Side-chain changes in a minibinder against a Streptomyces TUDOR domain protein

The target is a 67-residue chain from a Streptomyces protein annotated as hypervirulence associated protein TUDOR domain-containing protein. Its site spans a short helix, neighbouring loops and several strand residues, and the 79-residue helical binder meets it with its first and third helices.

Target sequence: MPDYKVGDQIMFHDAERSELLNLTAPVTPAVGTITKVDADDHPPKYTVQREDGSTTTLGRSDFLTQE

Starting binder: SERERQERMSRILERYLRKMIREVRRMIKAKEKRSRIERYAIRLAKKIKKEIDLTDDQAQILLNALKRAARFLIKKANQ

Folding the sequences together gives this model.
């Protein structure tokens, strides 16, 4: 499995976008760039910045594609 | 109930998203033009709008999300 690092662009399940669609699960996709990795957290956490500049905190399970 | 309806709608969107990712990857392997891949995303958003009864504003949010996802997949394939 690849390790994700600051600067990587990823696609993820976006809870905020899903809430705008009145959905109970974060199924709407979004794309963003990792700006911070908190590897010492259990589980590890990633700060991801969307194209509009907003940020969200994700776990690995929120990522849609692995490369 | 409204919760049950929302759960059903979420499952429907998830299935379409998995299908979109598979189909876009297939189109990339087939060397389809970016414009054709983006038009597929537009058609898919319209289909989803009808199936899970999205408003026009919600459908635009979904369309933008699917187009960005498709562009991301194209970009990753070219790296």
């Amino acid at each position: 499995m690849p390790d994700y690092k600051v600067g990587d662009q990823i696609m993820f399940h976006d809870a905020e976008r899903s809430e705008l669609l009145n959905l109970t699960a974060p199924v709407t996709p979004a794309v963003g760039t990792i700006t911070k990795v908190d590897a010492d957290d259990h589980p590890p956490k990633y700060t991801v910045q969307r194209e509009d500049g907003s940020t969200t905190t994700l776990g690995r399970s929120d990522f849609l594609t692995q490369e | 109930s409204e919760r049950e309806r929302q759960e059903r709608m979420s499952r429907i969107l998830e299935r379409y998203l998995r299908k979109m990712i598979r189909e876009v990857r297939r189109m990339i392997k087939a060397k389809e033009k970016r414009s054709r891949i983006e038009r597929y995303a537009i058609r898919l958003a319209k289909k989803i709008k009808k199936e899970i009864d999205l408003t026009d504003d919600q459908a635009q949010i979904l369309l933008n999300a699917l187009k960005r996802a498709a562009r991301f997949l194209i970009k990753k394939a070219n790296q």

Every structure and outcome here is a computational prediction, and none has been measured. Each variant is built on the best design so far and compared with it.

The first variant is L17->T, in the binder's first helix, where leucine packs against target P29 and L64. The change is predicted to be harmful, and the model cannot place the binder confidently. A hydroxyl probably suits this nonpolar patch poorly.

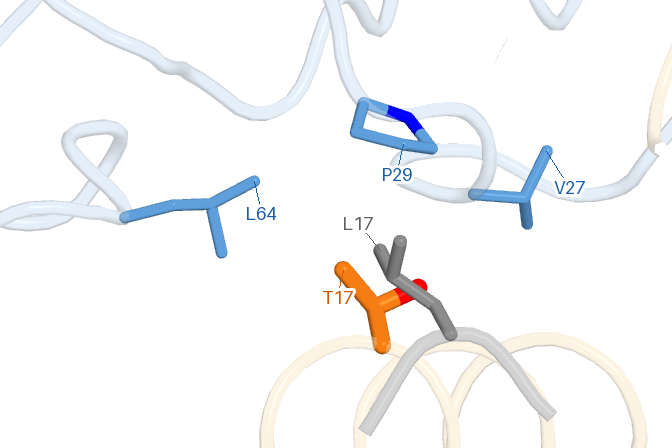
L17->T beside target V27, P29 and L64, with the old side chain gray, the new one orange and target residues blue. In every panel, a dashed line is a polar contact in that particular model; a bond that most other predictions lack is treated as absent in the text.

Q6->E alters a glutamine earlier in that helix, which rests on target T24. The variant is inferior by the score, with no reliable pose. Negative charge may be unwelcome on an already acidic target, though there are no contacts to confirm this.

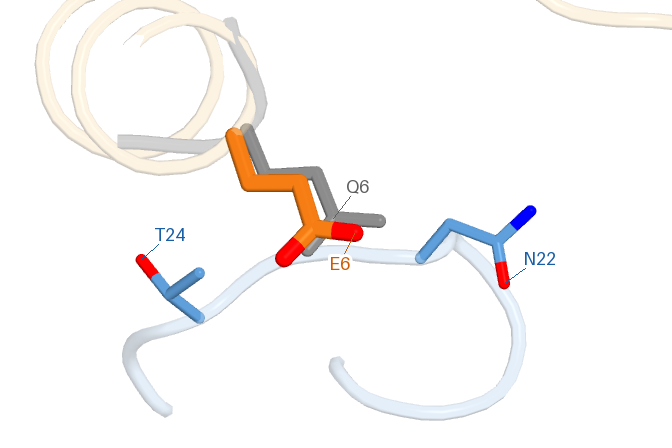
Q6->E, overlaid on the earlier pose, near target N22 and T24.

In the third helix, Q58->Y replaces a glutamine that hydrogen bonds to the backbone of target L20 and touches L21. By the model, this variant is much less likely to bind. Its placement is uncertain, but a rigid ring would plausibly struggle to reproduce the amide's bond.

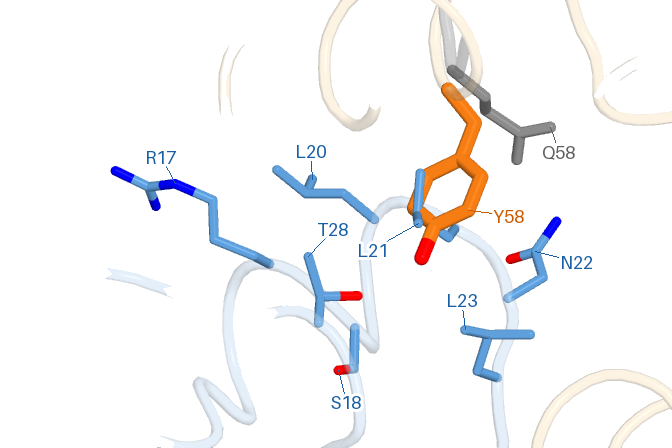
Q58->Y, overlaid on the earlier pose, near target L20, L21 and their neighbours.

R68->S takes out a third-helix arginine that forms a salt bridge with target E51. The change is predicted to be helpful and is carried forward. Serine hydrogen bonds to the same glutamate, perhaps keeping a polar link without having to immobilize a long, flexible side chain.

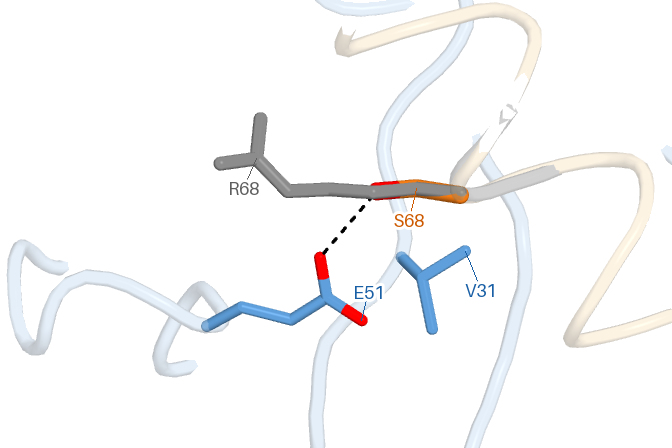
R68->S with target V31 and E51.

Next comes L62->M, at a third-helix leucine lying against target L21. This variant is far inferior by the score. Methionine only grazes L21 and T28, and binder S10 loses a hydrogen bond to the target's A25 backbone. Leucine's branched tip seems to fill the space better.

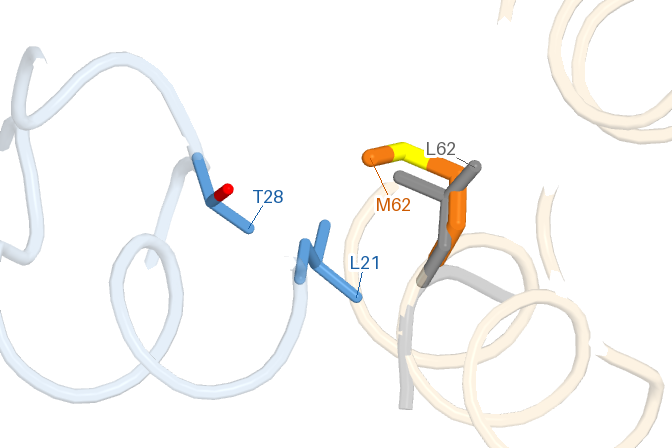
L62->M with target L21 and T28.

Q6->E/R34->A pairs a change at the glutamine, now against target N22 and T24, with one in the second helix that has no steady target contact. Together they are predicted to be harmless, and are not kept. E6 only brushes N22 and T24, and A34 makes no lasting contact. Either R34->A or the inherited S68 could explain why glutamate fares differently this time.

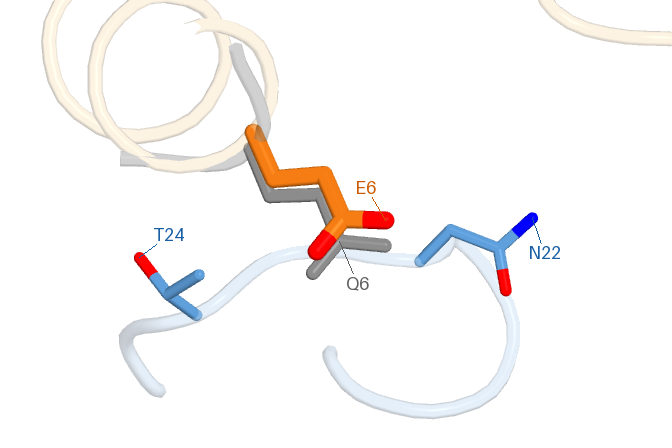
Q6->E with target N22 and T24.

Q58->W returns to the glutamine that bonds to target L20's backbone and touches L21. The change is predicted to be very harmful, leaving no trustworthy pose. As with tyrosine, a bulky ring is probably a poor substitute for a slender hydrogen-bonding side chain.

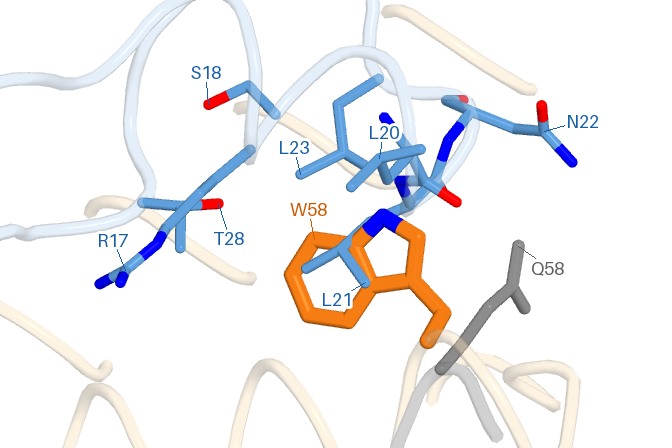
Q58->W, overlaid on the earlier pose, near target L20, L21 and their neighbours.

Q6->R puts arginine in place of the glutamine against target N22 and T24. The model finds this variant more likely to bind, and it becomes the best design so far. Arginine keeps both contacts and hydrogen bonds to N22's side chain and backbone, presumably thanks to its reach and multiple donors. The bond from binder S10 to target A25 disappears here too, so that loss alone is unlikely to explain the L62->M result.

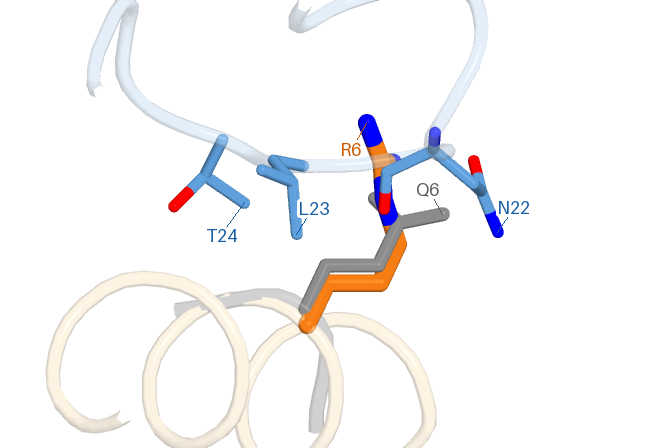
Q6->R with target N22, L23 and T24.

E14->D shortens a first-helix glutamate that lies on target V27. The variant is about level by the score and is not kept. Aspartate still meets V27, suggesting that the extra length matters little.

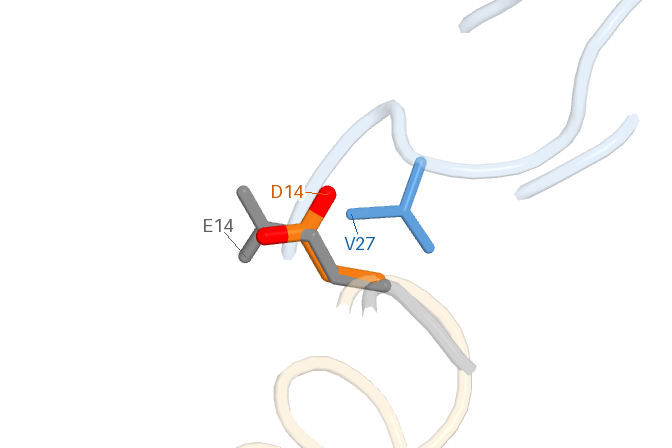
E14->D with target V27.

E14->G/L17->V trims both that glutamate on target V27 and the leucine on target P29. The pair is superior by the score, and both changes are carried forward. G14 hardly reaches V27, V17 still packs on P29, and binder F72 gains contact with target T65. Smaller residues may let the binder settle differently, and valine is nonpolar where the similarly sized threonine was not, but neither change can be credited alone.

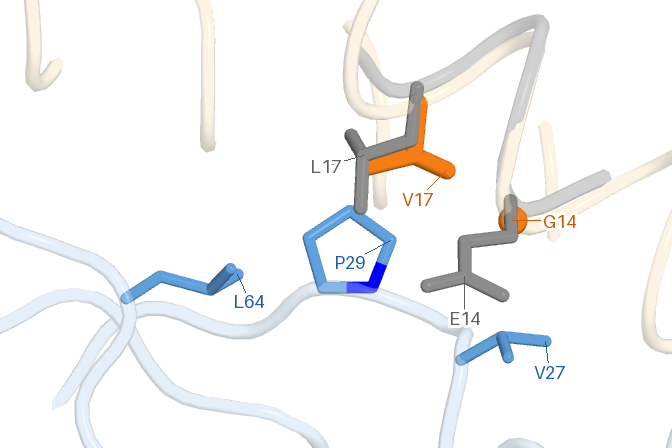
E14->G/L17->V with target V27, P29 and L64.

L62->I tries an isomer of the leucine on target L21. By the model, the variant is less likely to bind. Isoleucine still meets L21, and binder M9 and I61 gain target L23 and R17, respectively. However, binder Q58 and I61 lose their hold on target L20, and binder L66 leaves target P29. Branching nearer the backbone apparently shifts the third helix's fit.

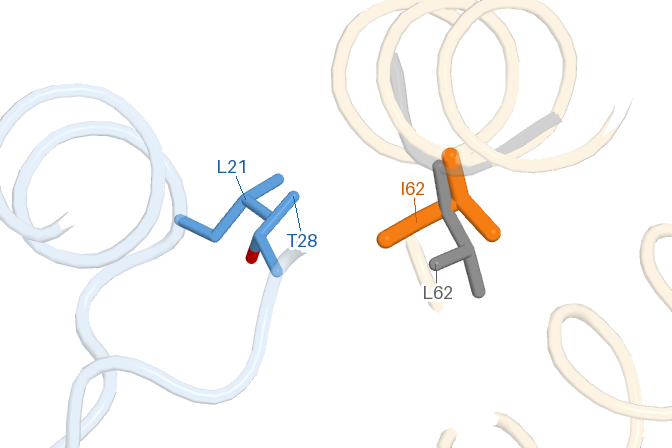
L62->I with target L21 and T28.

T55->S changes a binder loop residue with no steady target contact. It is predicted to be harmless but is not adopted. Serine likewise stays off the interface, so the missing methyl probably matters little.

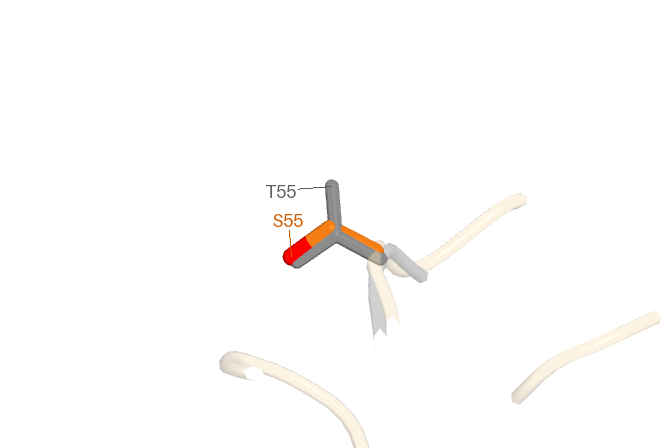
T55->S, with no target residue close enough to draw.

L73->E puts a charge where a third-helix leucine just grazes target M11. The score is essentially unchanged, and leucine stays. E73 and binder A69 both pack on M11, contacts that bring no evident gain.

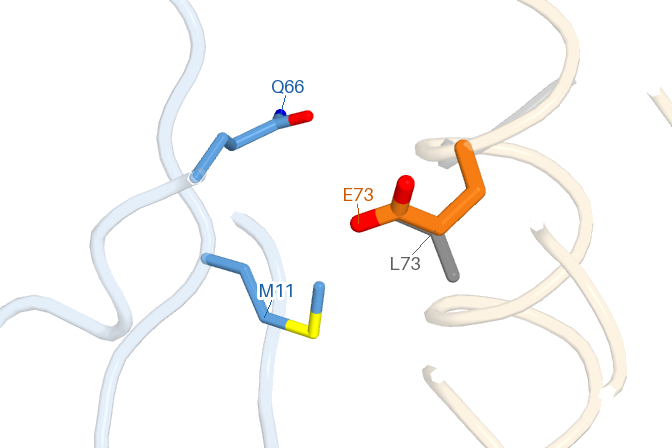
L73->E with target M11 and Q66.

K75->R exchanges a lysine, late in the third helix, that hydrogen bonds to target Q9. The model finds the variant about as likely to bind, and it is not kept. Arginine only skims target Q9, V31 and E51, which suggests the bond is dispensable.

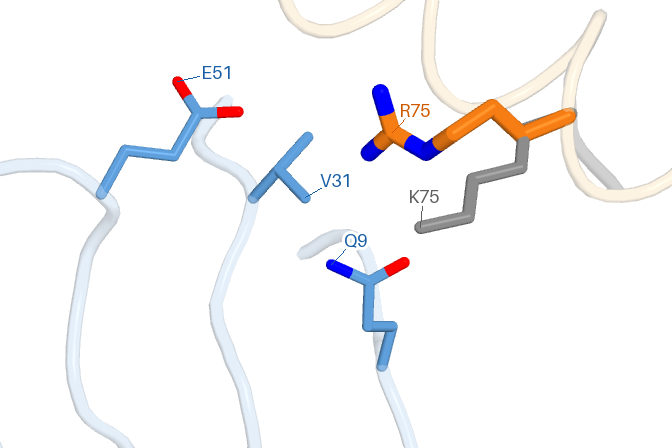
K75->R with target Q9, V31 and E51.

Y16->H replaces a first-helix tyrosine without lasting target contact. The change is predicted to be harmless and is left behind. Histidine does not engage the target either, which probably explains the tolerance.

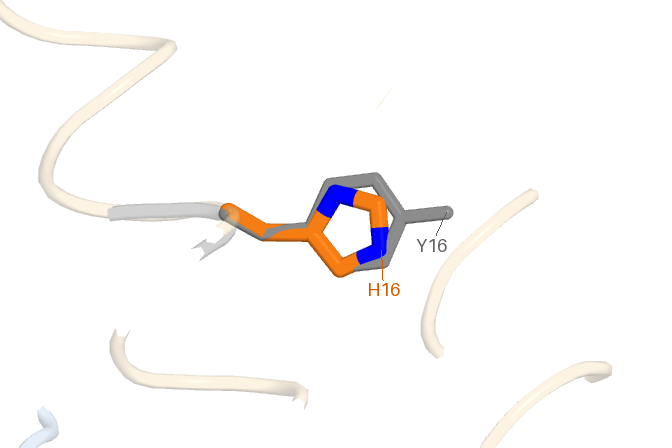
Y16->H, with no target residue close enough to draw.

Y16->H/R25->K adds a second first-helix position with no steady contact. By the score, the pair makes little difference, and it is not kept. H16 remains uninvolved, K25 brushes target Q66, and binder F72 loses target T65, apparently at little cost.

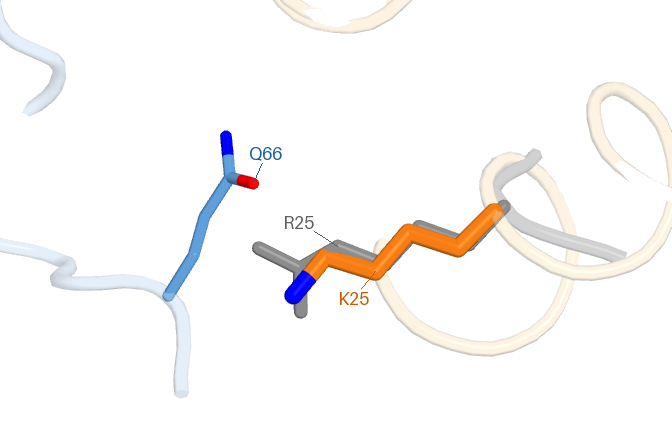
R25->K with target Q66.

M9->K/K75->R alters a first-helix methionine that grazes target L23, along with the lysine bonded to target Q9. This variant is about equally likely to bind, by the model, and is set aside. K9 still grazes L23 and R75 now bonds to Q9, so the contacts are largely preserved.

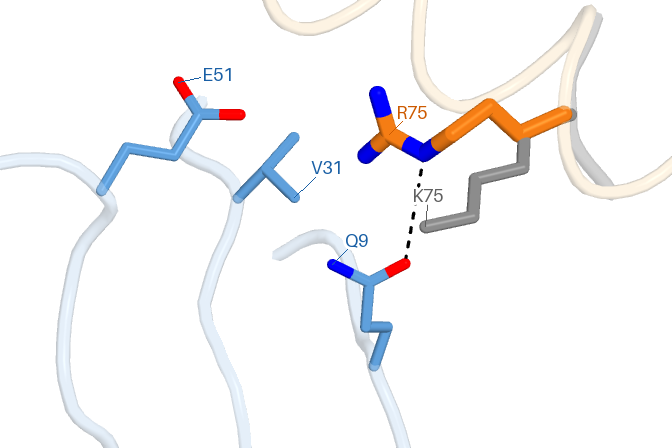
K75->R with target Q9, V31 and E51.

F72->Y adds a hydroxyl to the third-helix ring that lies across target Q9, I10, M11, V31 and T65. The change is predicted to be harmless, and phenylalanine stays. Tyrosine loses T65, keeps the rest and hydrogen bonds to Q9's backbone. That bond may only repay the cost of taking the hydroxyl out of water.

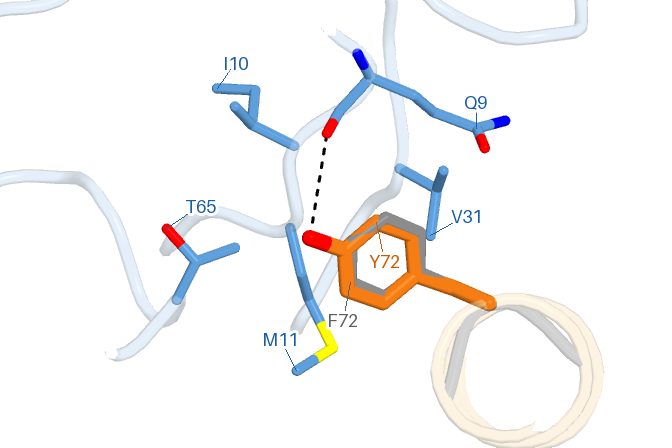
F72->Y with target Q9, I10, M11, V31 and T65.

L73->E/K75->R combines changes at the leucine grazing target M11 and the lysine bonded to target Q9. The variant is on a par by the score and is not adopted. E73 packs on M11, R75 bonds to Q9, and binder F72 loses target T65. As with the single changes, this end of the helix appears forgiving.

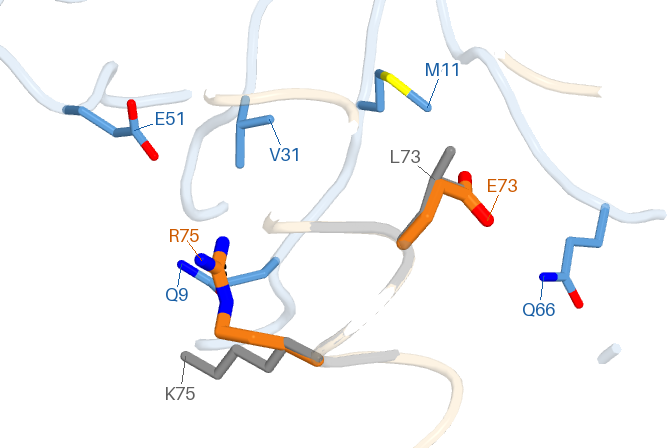
L73->E/K75->R with target Q9, M11, V31, E51 and Q66.

The best design overall carries Q6->R/E14->G/L17->V/R68->S. It is far superior to the start by the score, and its interface is predicted with confidence.

Final binder: SERERRERMSRILGRYVRKMIREVRRMIKAKEKRSRIERYAIRLAKKIKKEIDLTDDQAQILLNALKSAARFLIKKANQ

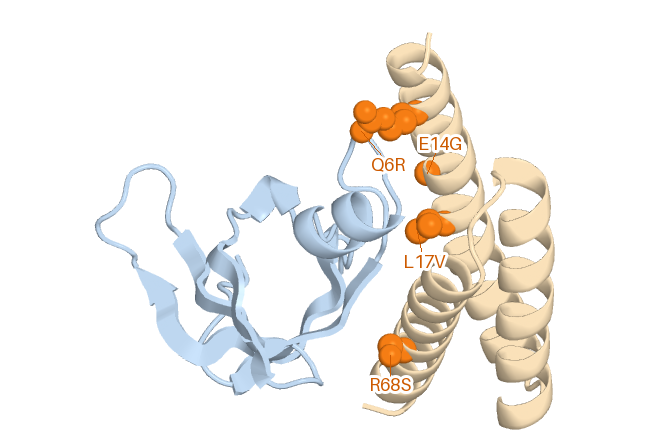
The final complex, with the target pale blue, the binder pale orange and the changed side chains as orange spheres.

The predictions favor a nonpolar centre with well-placed hydrogen bonds around it. Binder V17, A65, L66 and A69 surround target P29, L13 covers V27, I21 meets M11, and I61 and L62 pack on the target's short helix at L20 and L21. Of these, only 17 and 62 were varied. Position 62 prefers leucine even to methionine or isoleucine, while 17 does well as valine alongside glycine at 14. Position 72 spreads an aromatic ring over the target's strands, and phenylalanine and tyrosine serve about equally.

Among the polar contacts, the model favors arginine at 6 for target N22, glutamine at 58 for the L20 backbone and serine at 68 for E51, while binder S10, never varied, bonds to target T24. Positions 9, 16, 25, 55, 73 and 75 tolerate the changes tried, without gain. The predictions argue against large rings at 58, a reshaped side chain at 62, threonine at 17 and, less firmly, glutamate at 6.